A proline, neighbored by a tryptophan and several acidic side chains, lay at the center of the site where a nanobody (VHH) was modeled against a DUF2442 domain-containing protein from unclassified Spirochaetota. All structures and outcomes here were computed predictions, untested by experiment.

Target sequence: MLKIKDIKWVNGYKIKVLFDGNNEKICDLSDFLEKGDFVELKDISLFKQFRNTGLSIEWPNELDLSSDTLFYIGN

Starting nanobody: EVQLQASGGGLVQPGGSLRLSCAASGISVDSYRMSWYRQAPGKQREVVATITPKNRTFYQDSVEGRFTISRDMAKNTVYLQMNSLKPEDTAVYFCNAFERSGSRSNYWGQGTQVTVSS

Predicted structure:
């Protein structure tokens, strides 16, 4: 539901997500990378090859995280 | 036996263009996640562009808008069209095929050198 205006890589496994309404959060995705198919994203070049779908972030290995998830875990 | 044959590299001036080709045998390029990687001297190999079986494309920020990954099913070949080339694009470029499901097979082609120099 919450729209994502922009996603920028910060450093490591952190991204900066700008939500609609000018709400900006830093999301640390390190904990996700310990499990399942997310382990592949430990390759930093693959992690940085993300795409903003408008309602999610998605990666070339077909994994995604919803805007609601990003909002919840963001600071 | 899976083989990936990369070609199309060369020496080009800044602002120029090259098209890399990755001809595949032993797999169908529409069934695998196909990627181009590059490795510059003294740097780690990094993914530059990816096309998935569902035709989604992904690019490294530094090449987005300049590079285009595509595939030709009739020739079983993946391409990387590289426009507006810069000296920092100088690297050996590698073709990669990855099967996410099943065996999780990972195949690499031999590299093709791209040199961008005035």

Residues were numbered sequentially along each chain, not by an antibody scheme. In the starting model, binder R33, T50 and F58 surrounded target P60. Binder R33, R56 and R100 formed salt bridges with target acids, while framework residues V47 and V48 made backbone hydrogen bonds to target S45 and Q49. Each variant added binder mutations to the parent sequence, meaning the best design at that point.

F58E/Y59S/R100H replaced a CDR2 phenyl ring lying against target Q49, R51, E58, W59 and P60, a tyrosine grazing Q49, and a CDR3 arginine that paired with D37 and E62 and hydrogen-bonded to the N61 backbone. The predicted call was far worse. The binder could not be placed reliably. Putting a carboxylate beside target E58 while removing a positive charge from the acidic patch may have been doubly costly.

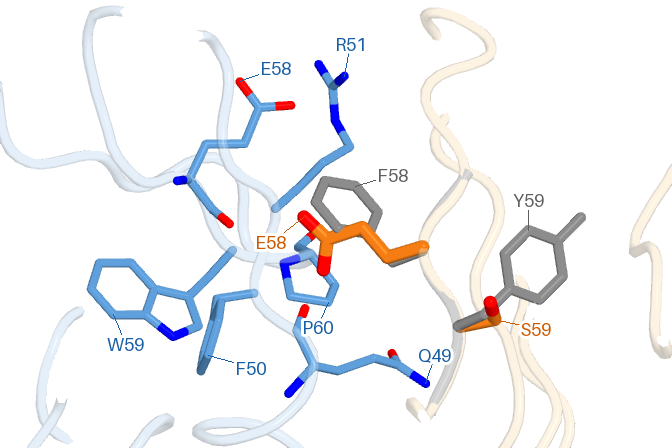
Binder F58E/Y59S laid onto the parent pose near target Q49, R51, E58, W59 and P60, with old side chains gray, new ones orange and target residues blue. Each close-up shows one of several predicted models, with close polar atoms joined by dashes; some don't hold up in repeat predictions, and the text doesn't count them.

R33Y/R104M removed two arginines: R33 in CDR1 had paired with target E40 and leaned on P60, while R104 had only brushed target D37. Predicted association was strongly disfavored relative to the parent sequence. No dependable arrangement emerged, perhaps because of the lost charges or because a rigid ring fitted poorly at binder position 33.

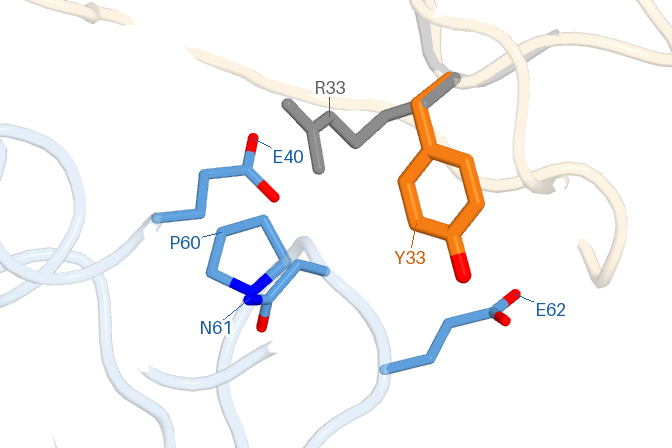
Binder R33Y laid onto the parent pose, with target E40, P60, N61 and E62.

R33Y/Y59F again replaced the arginine touching target E40 and P60, and took the hydroxyl from the tyrosine near target Q49. Compared with the parent sequence, it produced much looser predicted binding. The pose was again uncertain. Since Y59F was a small change at the periphery, R33Y was the likelier cause.

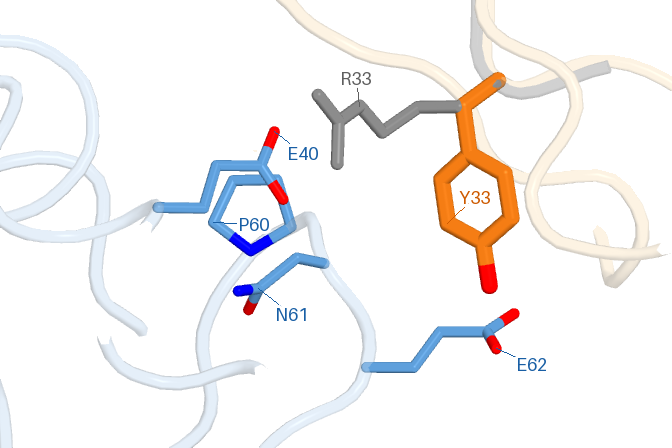
Binder R33Y superimposed on the parent pose beside target E40 and P60 to E62.

T50I/P53Y/R56W altered CDR2, where T50 had hydrogen-bonded to target Q49 and touched P60, P53 had skimmed target E62, and R56 had paired with target E58 close to the like-charged R51. When it was modeled, the complex was greatly destabilized. The new contacts were unreliable, but the bulkier hydrophobic side chains may have crowded the surface while giving up polar bonds.

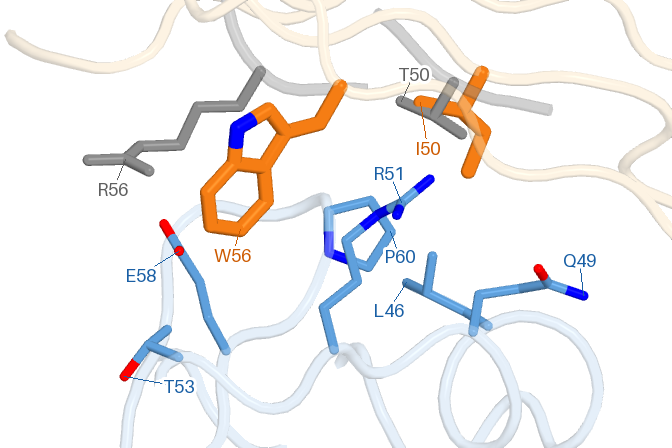
Binder T50I/R56W with target Q49, R51, E58 and P60.

T57V/Y59V changed residues in marginal contact with target R51 and Q49, respectively. The computed call was no real difference, and the parent sequence was kept. Both valines touched the target as lightly as their predecessors, suggesting that the side chains flanking binder F58 contributed little.

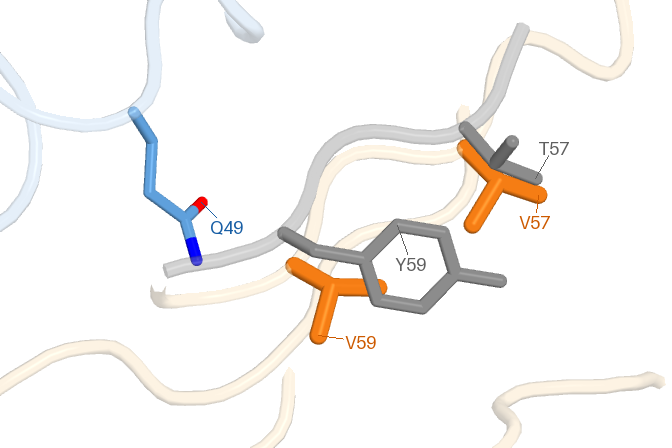
Binder T57V/Y59V with target Q49.

R33H/R56E replaced the arginines paired with target E40 and E58. For this binder, modeled association was heavily disfavored relative to the parent sequence. No trustworthy pose was found. Histidine is mostly neutral and glutamate is negative, so both salt bridges were probably lost, with possible repulsion from target E58 besides.

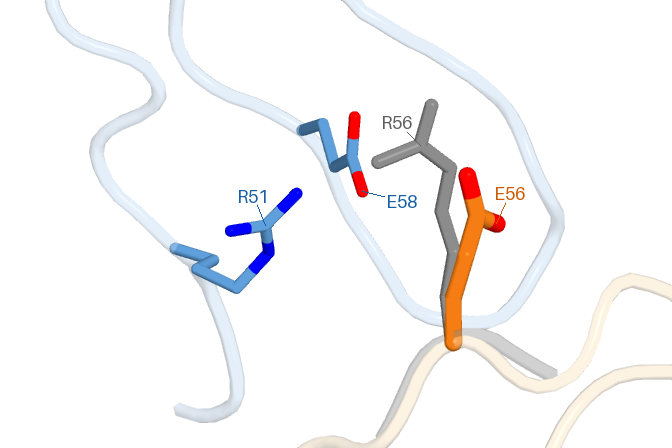
Binder R56E laid onto the parent pose, with target R51 and E58.

T50V/R56Y/R104Y removed the threonine bonded to target Q49, the arginine paired with E58 and the arginine at the fringe of D37. It produced far looser computed binding than the parent sequence. The geometry was left undetermined, though shedding two positive charges against an acidic site was a plausible cost.

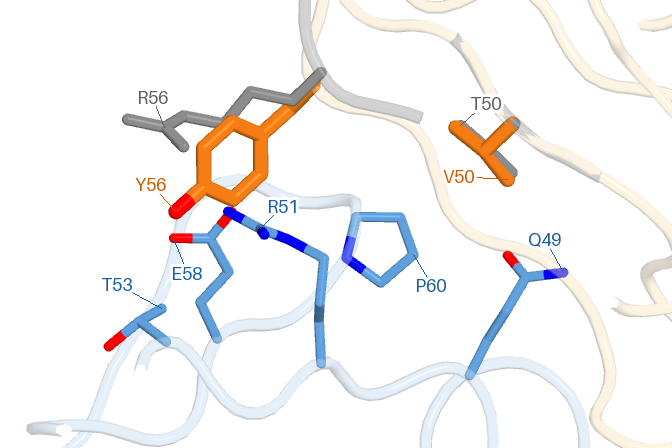
Binder T50V/R56Y superimposed on the parent pose near target Q49, R51, E58 and P60.

F58L/R104A exchanged the ring spanning target Q49, R51 and E58 to P60 for leucine, and shortened the arginine near target D37. The modeled complex was severely destabilized. Its orientation was uncertain. Leucine is hydrophobic but lacks the flat face that stacks well on proline and arginine, which may have mattered, although R104A could have contributed.

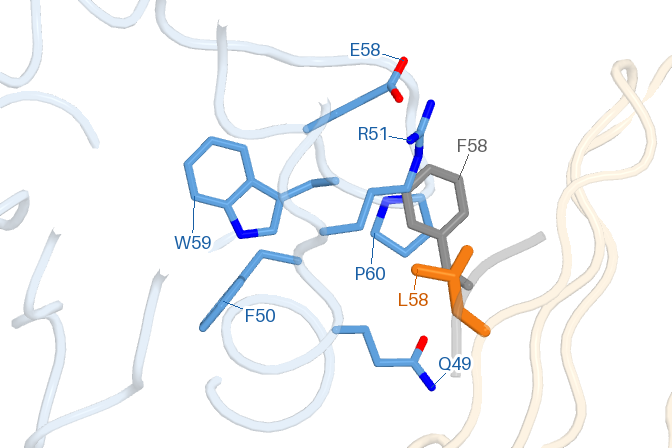
Binder F58L among target Q49, R51, E58, W59 and P60.

R33K/F98M put lysine in place of the arginine contacting target E40 and P60, and methionine in place of a CDR3 ring that just reached E40. The predicted call was worse. The binder found no well-defined placement, so the cause stayed unclear; keeping a positive charge at binder position 33 was not sufficient in this combination.

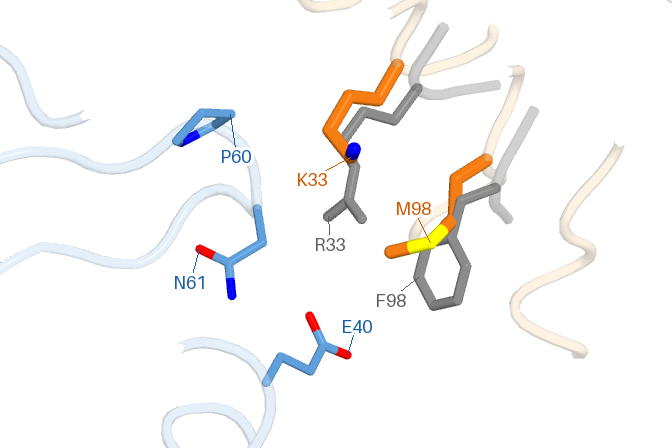
Binder R33K/F98M with target E40, P60 and N61.

R33I/F58Y/R104K replaced the arginine contacting target E40 and P60, added a hydroxyl to the ring over R51, W59 and P60, and swapped the arginine near D37 for lysine. Predicted association was strongly favored, and this variant became the parent sequence. Binder I33 rested against target N61 and E62, Y58 kept the central ring contacts and hydrogen-bonded to target E58, and K104 formed a salt bridge with target D37.

The surroundings shifted too. Binder R100 picked up target E40, possibly making up for the loss of R33, and binder R56 settled against target R51. Target Q49 lost its hydrogen bonds with binder V48 and T50, and traded packing with V47 for a backbone hydrogen bond. A compact branched residue may have suited binder position 33 better than a ring or a long cation, but no mutation could be credited separately.

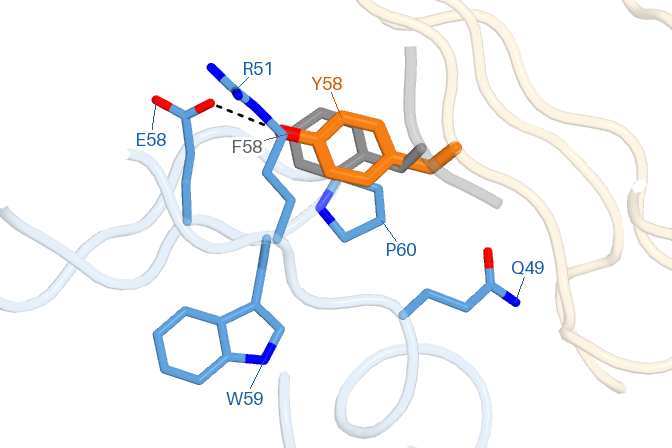
Binder F58Y among target Q49, R51, E58, W59 and P60.

Y59A/S105A trimmed the tyrosine grazing target Q49 and a CDR3 serine with no persistent target contact. It produced tighter predicted binding than the parent sequence and was carried forward. Binder A59 still only brushed target Q49, and A105 made no lasting contact, so the contacts did not explain the gain.

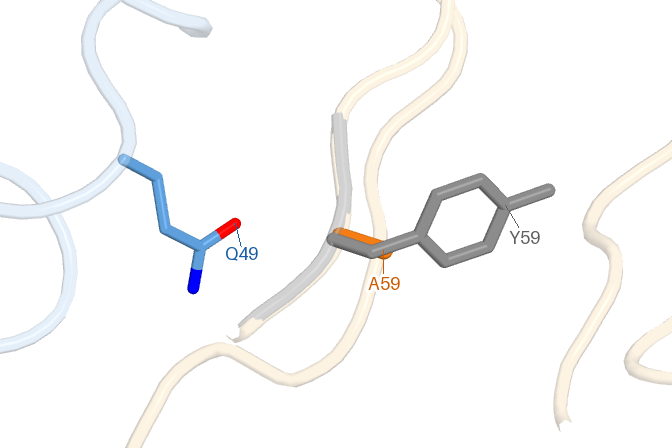
Binder Y59A beside target Q49.

T52A/R56Y/Y58I changed a threonine at the edge of target P60 and E62, the arginine contacting R51 and E58, and the tyrosine that covered R51, W59 and P60 while hydrogen-bonding to E58 and the W59 backbone. When it was modeled, the complex was greatly destabilized. No reliable pose remained. As with leucine earlier, an aliphatic side chain at binder position 58 may have been a poor substitute for a ring.

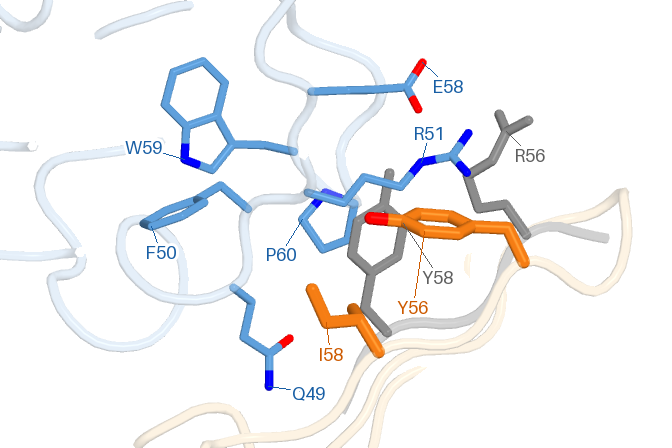
Binder R56Y/Y58I with target Q49, R51, E58, W59 and P60.

R56F/A59N replaced the arginine that lay along target R51 and paired with E58, together with the alanine near target Q49. The predicted call was about the same, and neither mutation was retained. Binder F56 kept the contact with target R51, N59 remained peripheral, and binder Q60 gained a backbone hydrogen bond to target Q49. That bond, or relief of the repulsion between arginines, may have offset the lost salt bridge.

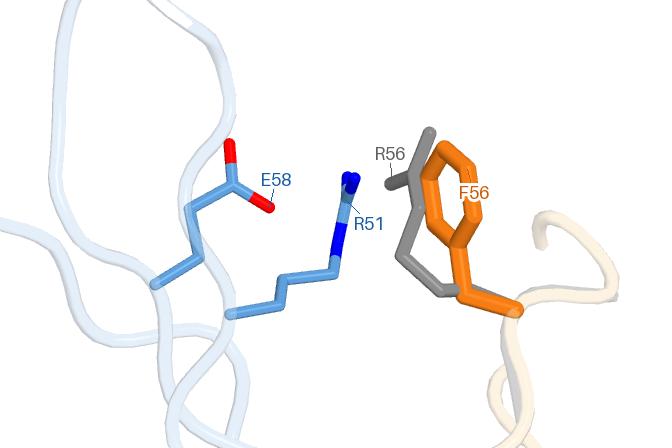
Binder R56F with target R51 and E58.

T52H/P53H placed histidines at two CDR2 positions that had lightly touched target E62, with T52 also near target P60. Computed association was sharply disfavored relative to the parent sequence. The binder's position was unresolved; adjacent imidazole rings may have been too bulky there or distorted CDR2.

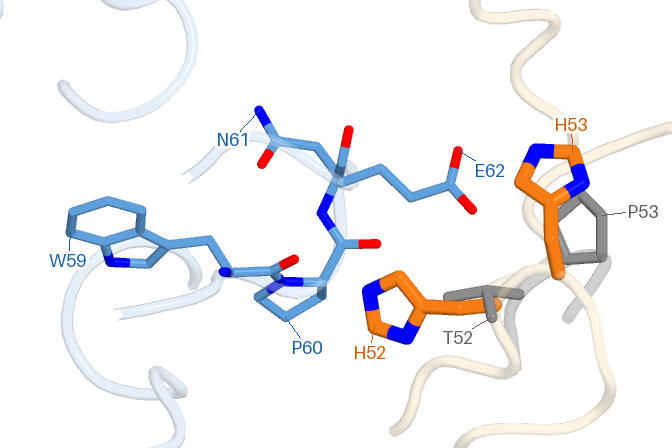
Binder T52H/P53H laid onto the parent pose, with target W59, P60, N61 and E62.

T50I/Y58R/K104Y replaced the threonine against target P60, the tyrosine bonded to E58 and W59, and the lysine paired with D37. It produced much looser modeled binding than the parent sequence. New contacts could not be assigned with confidence. Losing both the central ring and a CDR3 salt bridge was a likely explanation.

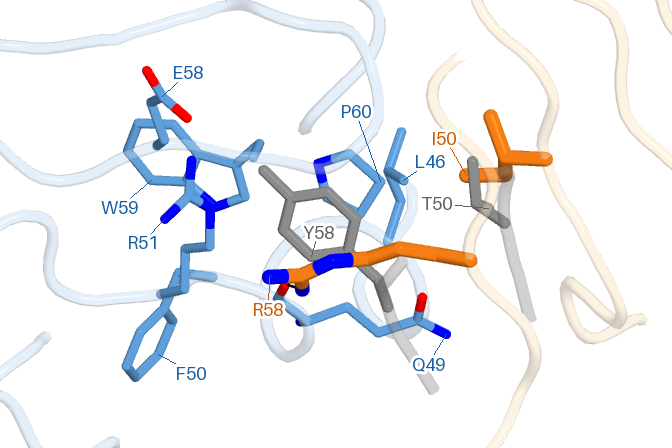
Binder T50I/Y58R with target L46, Q49, R51, E58, W59 and P60.

P53Y/Y58F replaced the proline skimming target E62 and removed the hydroxyl from the tyrosine that hydrogen-bonded to target E58 and the W59 backbone. In the model, the complex was markedly destabilized, ranking far below the parent sequence. Binder F58 still covered the same patch but made neither hydrogen bond, and Y53 hardly reached target E62. This suggested a role for the hydroxyl, although replacing the proline with a bulky ring could also have hurt.

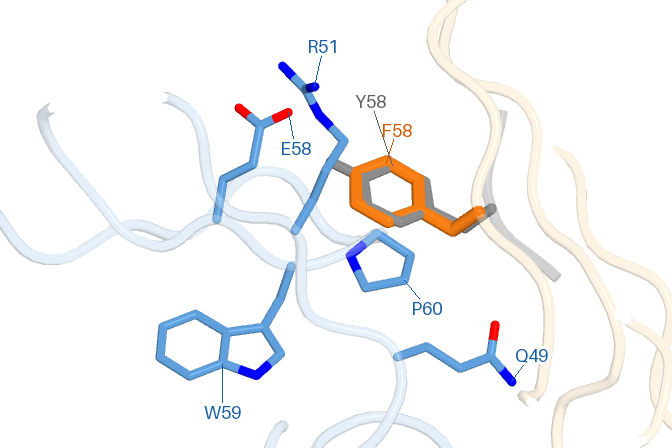
Binder Y58F among target Q49, R51, E58, W59 and P60.

P53R/A59R introduced arginines at positions in faint contact with target E62 and Q49, respectively. The predicted call was better, and the variant became the parent sequence. Binder R53 made a salt bridge and a backbone hydrogen bond with target E62, while R59 made a backbone hydrogen bond to target Q49. Arginine probably complemented that glutamate as tyrosine and histidine could not, though the share of each mutation was unknown.

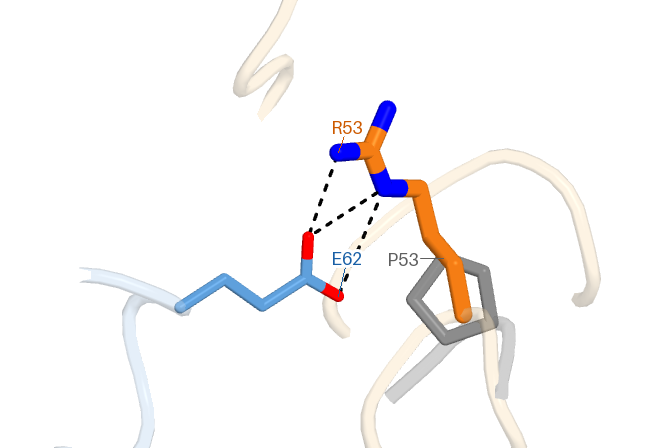
Binder P53R beside target E62.

T52R/Y58E changed the threonine now resting on target E62 and the tyrosine lying over target R51, W59 and P60. Predicted association was strongly disfavored relative to the parent sequence. The pose was too uncertain to interpret. Glutamate again removed the ring and put negative charge near target E58, and arginine may have lacked room at binder position 52.

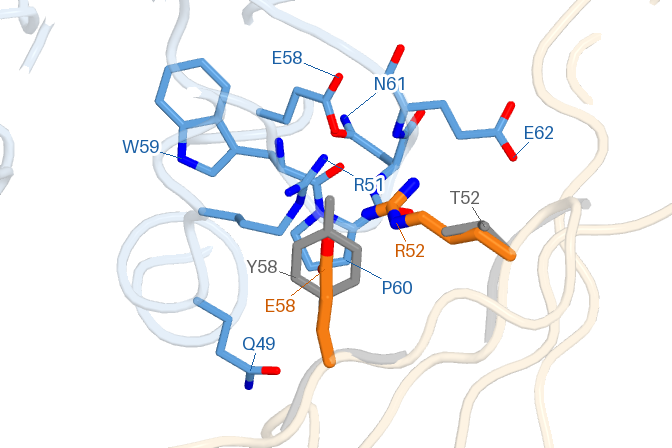
Binder T52R/Y58E laid onto the parent pose, with target Q49, R51 and E58 to E62.

The best design overall was the P53R/A59R variant, which carried R33I/P53R/F58Y/Y59R/R104K/S105A relative to the start. It was predicted to bind far better than the starting nanobody, with a confidently modeled interface.

Final sequence: EVQLQASGGGLVQPGGSLRLSCAASGISVDSYIMSWYRQAPGKQREVVATITRKNRTYRQDSVEGRFTISRDMAKNTVYLQMNSLKPEDTAVYFCNAFERSGSKANYWGQGTQVTVSS

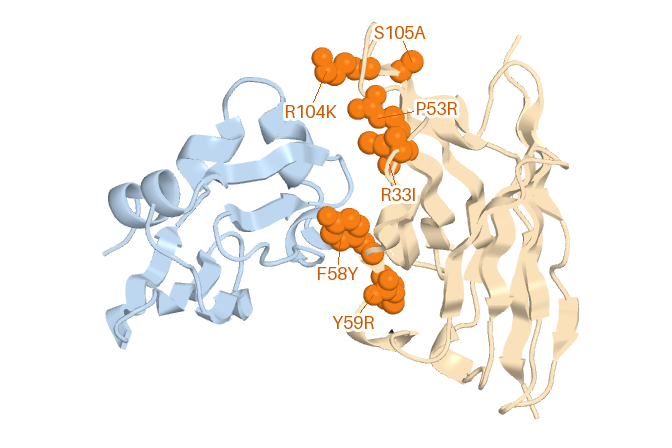
The whole final complex, with the target pale blue, the binder pale orange and side chains that differ from the start as orange spheres.

For this target, the predictions favored an aromatic ring at binder position 58, preferably tyrosine, lying across target R51, W59 and P60. Its hydrogen bonds were not evident in the final model, so the ring contact was the more consistent feature. Around it, they favored compact binder side chains: T50 against target P60, T52 against target E62, and I33 against target N61 and E62. Framework V47 extended the interface to target S45, L46 and Q49, and binder F98 lay against target E40.

The predictions also favored positive charges facing the target's acids, with binder R53 at E62, R100 at D37 and E40, and K104 at D37. Binder position 59 accepted varied side chains, and valine at 57 and phenylalanine at 56 were each tolerated in one combination. The choices to avoid, all inferred from variants with several mutations, were charged or aliphatic residues at binder position 58, rings at 33 or 53, bulky residues at 52, hydrophobic replacements for T50, and loss of the positive charges in CDR3.